Target, a nuclear transport factor 2 family protein from Piscirickettsiaceae: MANHQRALNDYVSLYETMNLGDLGHLERFFASNARFKDPFNDVQGLDKIQRVFENMFSDLDYPTFSVDEAYLNDDIAYLKWRFNAQLKGKQILIVGLSRVVFNDQGLVSEHIDYWDASEQFYMKLPIIGAVLRFVQRKVSAS

Starting nanobody, numbered sequentially along the chain: EVQLVESGGGVVQPGGSLRLSCVASRIIFRIKHAAWYRQTPGNQRDWLATILSNGQTAYADSVKGRFTVSRDNAKNTVYLQMNSLRPEDTALYYCRDTWDGYWGQGTLVTVSS

Predicted structure:
């Protein structure tokens, strides 16, 4: 059986130190049929996961992850993280949580992000953000 | 279905240079992100270099400083300039755009005296 704690440590290290060159070696971390889901993507397969990260590097400046908390129970990990980047000079800060499943070989077979795209991304856009802020005011308790 | 087509392979002496080209099989398809790989018989394909749509590049340690990936968006073409070639660079070379994830036939590079 693979050491899932070592697999988690390696995965966290990948996230915190990721650069474009790491995308050439994702088979070291992901199963070939892995599922990767976030608010923008729901893809299956290593090639499509690679594309998600390629788009990140091409569309954002200085994308970096910091993993603040990591919890492992058998083959399932929960990661709490902060993501920093710039989009056309504007700071993007995303706080998120990921559920990560490791297979028997210690490779990620499933990675699902949970974070508020409305508050942390869409509300920072000019026109879309104004619409979302209006709706938020209508439904908020405050 | 779109495939990327590699060309420019051949036989070259050690220390020599070759320039590989990569074009789409259909004129209307625009290459977004592209990567070069190579494969020797009995082995998995090895990643060599990536070029993103915005021109960012990355290289495997085995080719850094000797190989240069580039693109000409007006010609919808990606290139691999290979300098200071060694016998261990002998392989079948592939270009791939992750958008479609398709492997072409490759182009053979042979480095021998």
């Amino acid at each position: 059986m693979a050491n899932h704690q070592r697999a988690l440590n390696d995965y966290v290290s990948l996230y915190e130190t990721m650069n474009l060159g790491d995308l050439g070696h994702l088979e070291r971390f992901f199963a070939s049929n892995a599922r990767f889901k976030d608010p923008f993507n729901d893809v299956q397969g290593l090639d499509k996961i690679q594309r998600v990260f390629e788009n990140m590097f091409s569309d954002l400046d200085y994308p970096t992850f910091s993993v603040d908390e990591a919890y492992l129970n058998d083959d399932i990990a929960y990661l709490k993280w902060r993501f920093n980047a710039q989009l056309k000079g504007k700071q993007i800060l995303i706080v998120g949580l990921s559920r990560v499943v490791f297979n028997d070989q210690g490779l990620v077979s499933e990675h699902i992000d949970y974070w508020d795209a409305s508050e942390q991304f869409y509300m920072k856009l000019p026109i879309i953000g104004a619409v979302l802020r209006f709706v938020q005011r209508k439904v908020s308790a405050s | 279905e779109v495939q990327l087509v590699e060309s420019g392979g051949g036989v070259v002496q050690p220390g020599g240079s070759l320039r590989l080209s990569c074009v789409a099989s259909r004129i209307i398809f625009r290459i977004k992100h592209a990567a070069w790989y190579r494969q020797t018989p009995g082995n998995q394909r090895d990643w060599l270099a990536t070029i993103l749509s915005n021109g960012q590049t990355a290289y495997a340690d085995s080719v850094k400083g000797r190989f240069t990936v580039s693109r000409d968006n007006a010609k919808n073409t990606v290139y691999l300039q290979m300098n200071s070639l060694r016998p261990e660079d002998t392989a079948l070379y592939y270009c791939r755009d992750t958008w479609d994830g398709y492997w072409g036939q490759g182009t053979l590079v042979t480095v021998s005296s």

All structures and binding outcomes here are computed predictions, and none comes from an experiment.

## Round 1: p.Trp99Phe

The substitution p.Trp99Phe, in the binder's CDR3, ranks far worse than the starting design. Trp99 rests against target Arg51. Phenylalanine keeps that contact, adds a backbone hydrogen bond to it and reaches target Asn55. Losses elsewhere may outweigh the gains: binder Lys32 stops bonding to target Asn55, and binder Asn54 and Thr98 lose their packing against target Ser58 and Gln50, respectively. The starting sequence remains the working design.

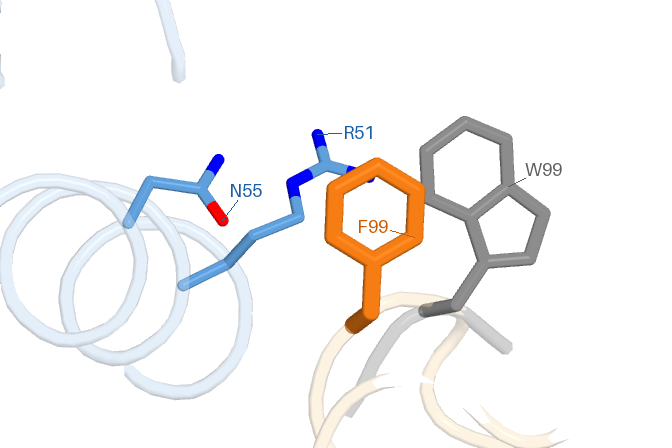
Close-up of p.Trp99Phe with target Arg51 and Asn55, showing the old side chain in gray, the new one in orange and target residues in blue. Only one of the repeated predictions is pictured each time, with dashes for its possible hydrogen bonds; the text counts only contacts that most of the models share.

## Round 2: p.Lys32Leu

With p.Lys32Leu in CDR1, the nanobody is predicted to bind more weakly. Lysine donates a hydrogen bond to target Asn55, whereas leucine has no polar group and only grazes that residue. The missing bond is a likely cause, along with lost packing between binder Thr98 and target Gln50. Lys32 stays.

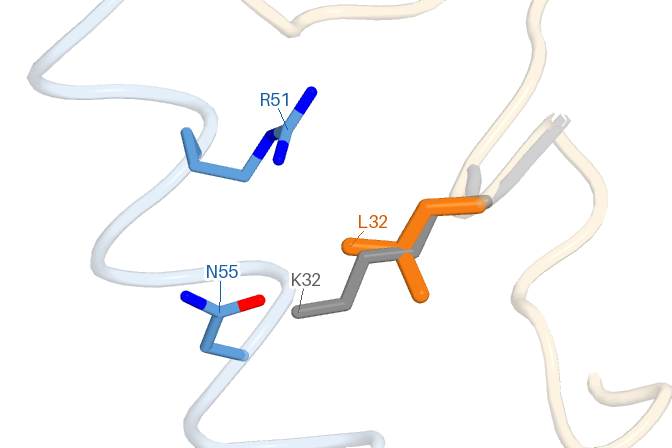
The p.Lys32Leu substitution beside target Arg51 and Asn55.

## Round 3: p.His33Lys

Also in CDR1, p.His33Lys is predicted to be very damaging and is dropped. Histidine lies against target Glu54 and hydrogen-bonds to target Asn55. A flexible lysine may be unable to do both jobs, but the variant cannot be placed reliably on the target, so its contacts are unknown.

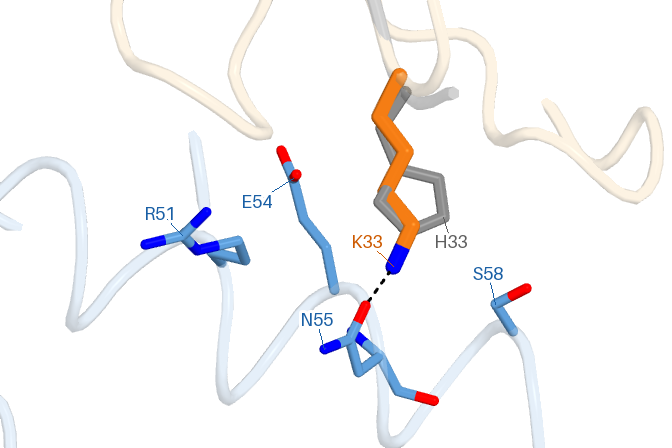
The p.His33Lys site with target Arg51, Glu54, Asn55 and Ser58.

## Round 4: p.Gln56Asn

Shortening a CDR2 side chain through p.Gln56Asn ranks worse. Both amides hydrogen-bond to the backbone of target Phe57, and the variant even gains a bond from binder Ser53 to target Ser58. The contacts do not explain the decline. The working design keeps Gln56.

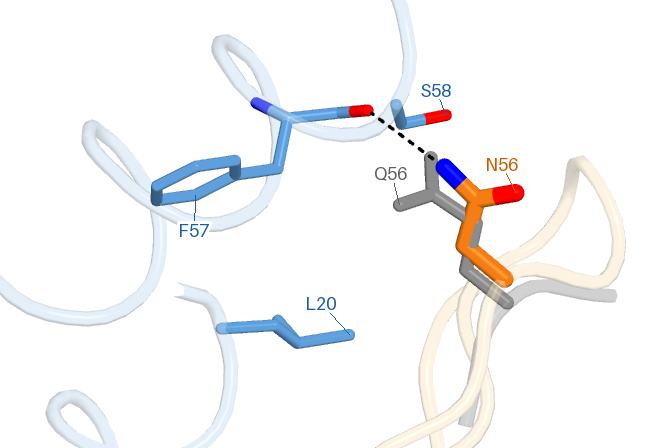
Target Leu20, Phe57 and Ser58 around p.Gln56Asn.

## Round 5: p.Gln56Ile

At the same position, p.Gln56Ile is predicted to be very harmful and is set aside. No dependable bound structure emerges. Isoleucine's branched hydrocarbon side chain cannot replace glutamine's hydrogen bond to the target's Phe57 backbone, which may be why it fares worse than asparagine.

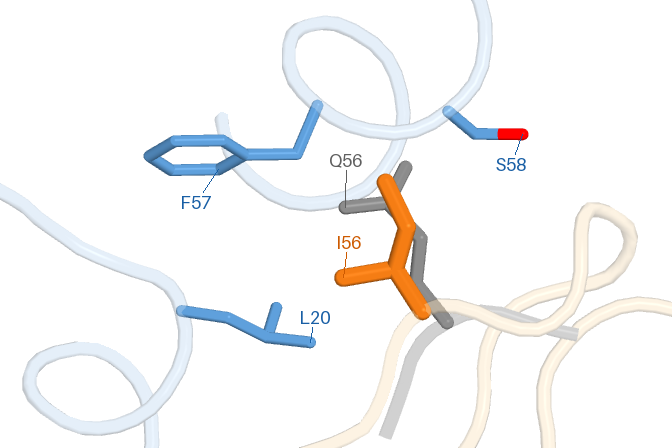
Target Leu20, Phe57 and Ser58 around p.Gln56Ile.

## Round 6: p.Thr57Ala

The CDR2 substitution p.Thr57Ala ranks far worse, so threonine stays. Either residue only brushes target Leu20, and direct contact explains little. Binder Asn54 and Thr98 lose their packing against target Ser58 and Gln50, respectively, suggesting an indirect effect. The beta-branched threonine may help hold the local backbone in shape.

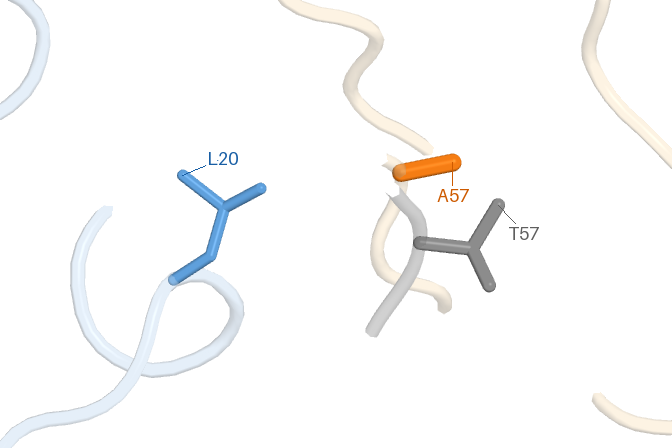
Close-up of p.Thr57Ala with target Leu20.

## Round 7: p.Ser53Leu

A nanobody carrying p.Ser53Leu in CDR2 is predicted to bind much more weakly. Serine makes only marginal contact with target Ser58, and the leucine variant has no trustworthy placement. There may be too little room for a bulky, nonpolar group in this part of the loop. Ser53 is retained.

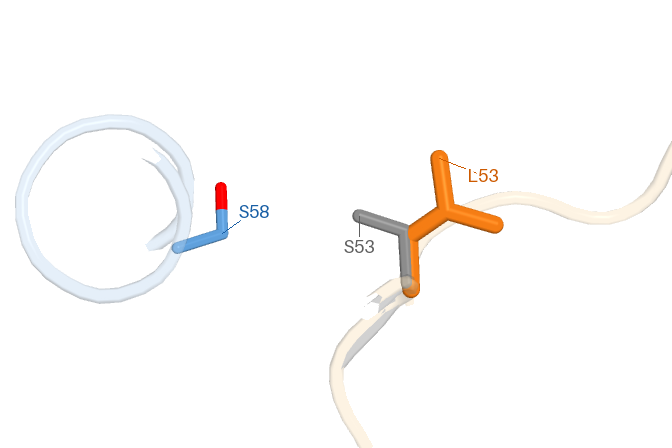
The p.Ser53Leu variant laid onto the earlier design's pose, with target Ser58.

## Round 8: p.Arg96Asn

In CDR3, p.Arg96Asn is predicted to be highly damaging. Arginine forms a salt bridge with target Asp47, for which asparagine has neither the charge nor the reach. Losing that pair is a plausible cause, although the variant's bound arrangement is uncertain. The working design is unchanged.

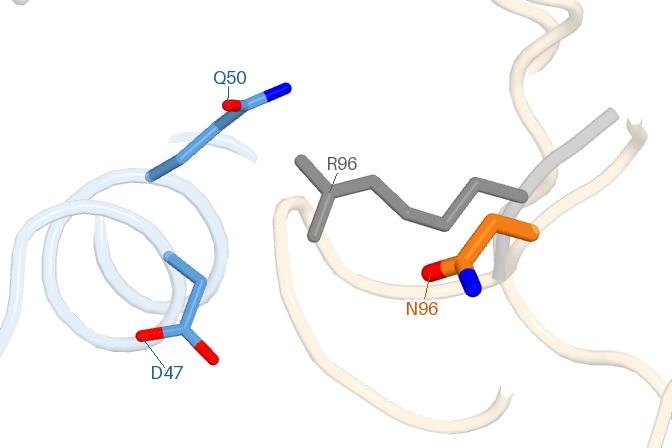
The p.Arg96Asn substitution with target Asp47 and Gln50.

## Round 9: p.Leu52Met

The design with p.Leu52Met in CDR2 ranks far worse and is discarded. Leucine nestles among target Leu20, Glu54, Phe57 and Ser58, while the methionine variant yields no convincing complex. Both side chains are hydrophobic, so the site probably depends on leucine's compact, branched shape.

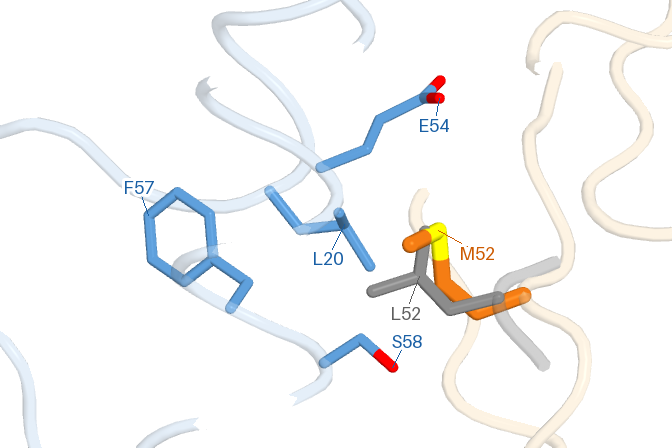
The p.Leu52Met site among target Leu20, Glu54, Phe57 and Ser58.

## Round 10: p.Trp99Glu

With p.Trp99Glu in CDR3, the nanobody is predicted to bind more tightly, and this becomes the working design. Glutamate lies against target Arg51, as tryptophan does, and adds a backbone hydrogen bond to it. Phenylalanine makes such a bond too, so the bond alone is an unlikely explanation. More plausibly, a negative side chain suits the positive arginine better than either aromatic ring.

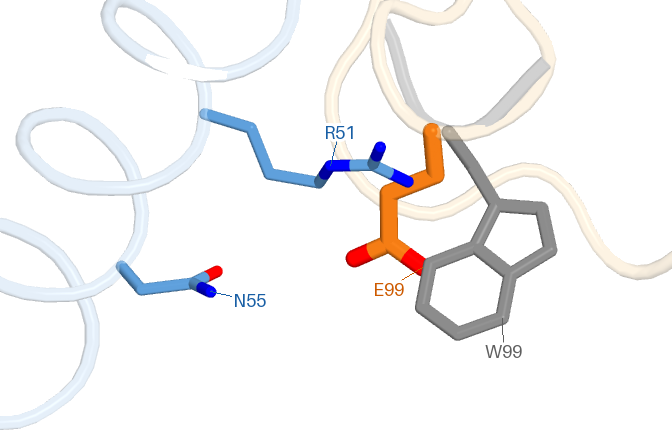
Close-up of p.Trp99Glu with target Arg51 and Asn55.

## Round 11: p.Thr98His

Next door in CDR3, p.Thr98His is predicted to be tolerated, ranking about level with the new working design. There, threonine hydrogen-bonds to target Glu54. Histidine keeps that link, adds one to target Gln50 and presses against both residues and target Asp47. The extra contacts bring no net gain, perhaps because accommodating the ring has a cost. It is not carried forward.

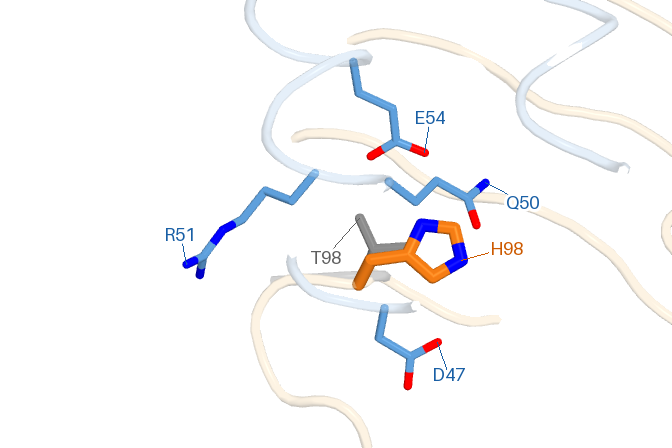
Target Asp47, Gln50, Arg51 and Glu54 around p.Thr98His.

## Round 12: p.Thr98Asp

The acidic substitution p.Thr98Asp is predicted to be harmful and is dropped. The hydrogen bond to target Glu54 disappears, and aspartate instead sits against that glutamate with their negative charges close together. Repulsion probably contributes. An acid is thus favored at binder position 99 but disfavored one residue away.

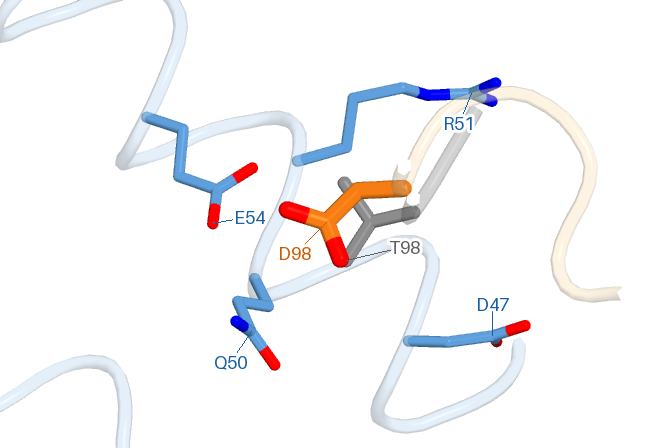
The p.Thr98Asp site with target Asp47, Gln50, Arg51 and Glu54.

## Round 13: p.Arg96Asn

Repeated with binder Glu99 in place, p.Arg96Asn again ranks far worse. Arginine both touches and salt-bridges target Asp47, whereas asparagine finds no lasting partner. Binder Glu99 also loses its backbone hydrogen bond to target Arg51, suggesting that Arg96 helps seat the rest of CDR3. Arginine stays.

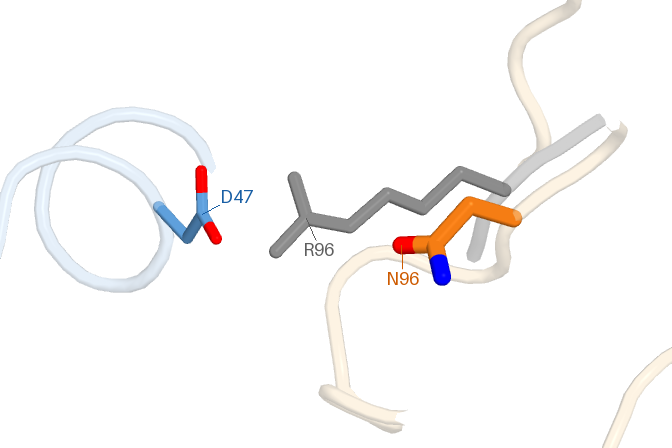
Close-up of p.Arg96Asn with target Asp47.

## Round 14: p.Thr98Ser

Removing a methyl group through p.Thr98Ser is predicted to be advantageous. Serine preserves the hydrogen bond to target Glu54, adds one to target Arg51 and fits against target Gln50, although binder Glu99 gives up its backbone bond to that arginine. The smaller side chain may let the loop settle more comfortably on this polar patch. The working design now carries Ser98 and Glu99.

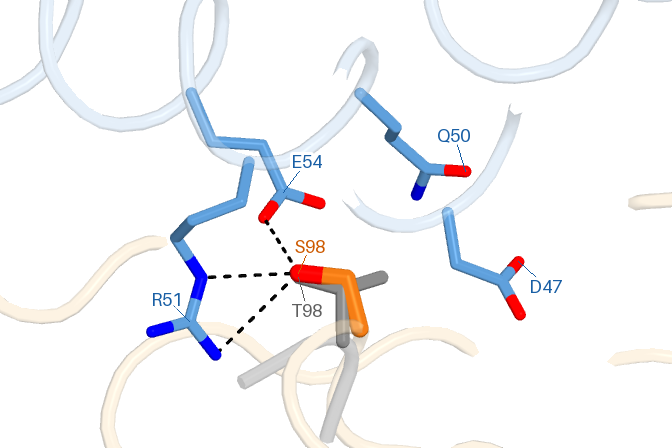
The p.Thr98Ser substitution among target Asp47, Gln50, Arg51 and Glu54.

## Round 15: p.Asp100Ala

Further along CDR3, p.Asp100Ala is predicted to be harmless, with essentially no change in rank. Aspartate only skims target Asp47, and alanine has no persistent target contact, so the acid appears dispensable. With nothing gained, the working design keeps Asp100.

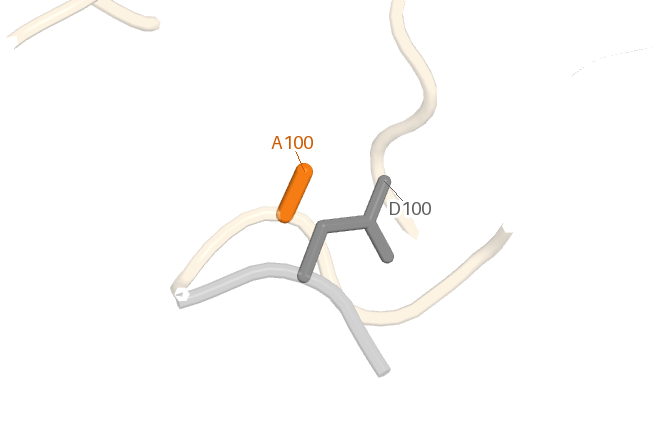
Close-up of p.Asp100Ala, with no target residue near enough to draw.

## Round 16: p.Asp100Glu

Lengthening the same side chain through p.Asp100Glu ranks worse and is not adopted. Like alanine, glutamate trades a faint contact with target Asp47 for no stable contact at all. The contacts leave unexplained why only the longer residue carries a penalty.

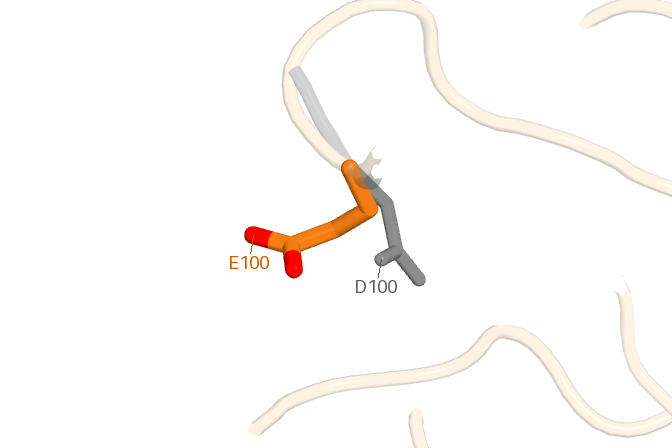
The p.Asp100Glu site, with no target residue within drawing range.

## Round 17: p.His33Tyr

Back in CDR1, p.His33Tyr gives a design predicted to bind more weakly. Tyrosine keeps histidine's packing against target Glu54 and its hydrogen bond to target Asn55, and adds a bond to target Ser58. However, it loses contact with target Arg51, and binder Asn54 no longer rests against target Ser58. The larger ring may disturb the surrounding fit. His33 remains.

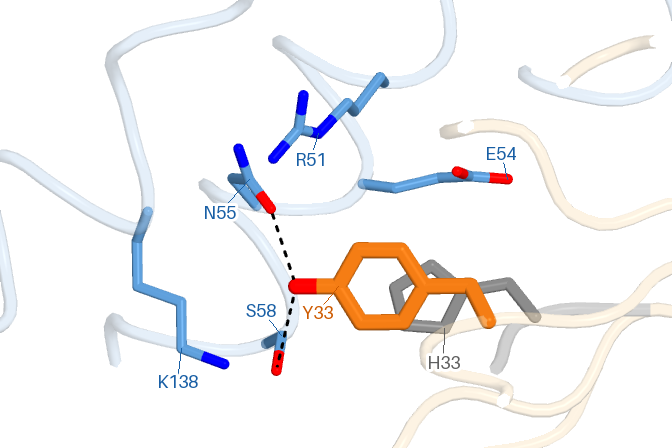
The p.His33Tyr substitution with target Arg51, Glu54, Asn55, Ser58 and Lys138.

## Round 18: p.Leu52Phe

The CDR2 substitution p.Leu52Phe is predicted to be severely damaging and is rejected. As with methionine, the complex cannot be modelled with confidence. An aromatic ring probably fits poorly into the space leucine occupies between target Leu20 and the helix bearing target Glu54, Phe57 and Ser58.

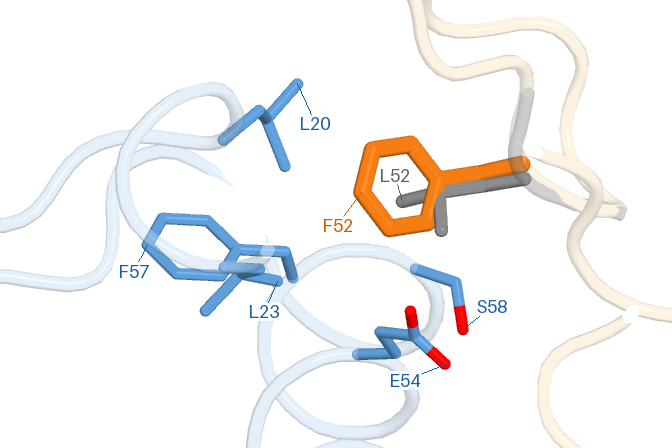
Target Leu20, Leu23, Glu54, Phe57 and Ser58 around p.Leu52Phe.

## The final design

The best design carries p.Trp99Glu and p.Thr98Ser. It ranks far better than the start, and its interface is predicted with confidence.

Final sequence: EVQLVESGGGVVQPGGSLRLSCVASRIIFRIKHAAWYRQTPGNQRDWLATILSNGQTAYADSVKGRFTVSRDNAKNTVYLQMNSLRPEDTALYYCRDSEDGYWGQGTLVTVSS

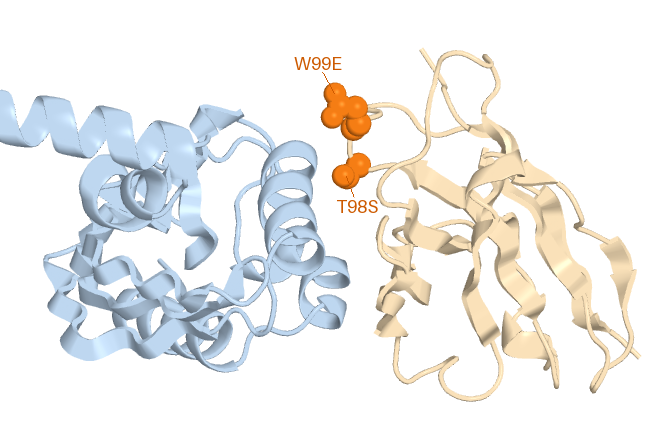
The whole final complex, with the target in pale blue, the binder in pale orange and side chains that differ from the start as orange spheres.

## What this target wants from a binder

The predictions favor a CDR3 that matches the charges on the target's helical surface residue by residue. In the final model, binder Arg96 forms a salt bridge with target Asp47, while binder Asp97 and Glu99 form salt bridges with target Arg51. Position 98 does best with a small hydroxyl side chain, serine, which hydrogen-bonds to target Arg51 and Glu54.

Beside this charged patch, they favor a close nonpolar fit. Binder Leu52 is preferred to both alternatives tried, and joins binder Thr50 and Ala58 around target Leu20. Framework Trp47 covers target Gly21, Gly24 and His25. Binder positions 47, 50, 58 and 97 are never varied, so their roles rest on modelled contacts alone.

The predictions also favor keeping the polar links from binder Lys32 and His33 to target Asn55, and from binder Gln56 to the target's Phe57 backbone. Binder Asn54, also untested, bonds to the backbone of target Ser58.

On the binder, they argue against losing Arg96, placing an acid at 98, reshaping Leu52, or using phenylalanine at 99. Lightly contacting positions need care too, since leucine at 53, alanine at 57 and glutamate at 100 all rank worse. Neither a conservative substitution nor an added contact reliably improves predicted binding.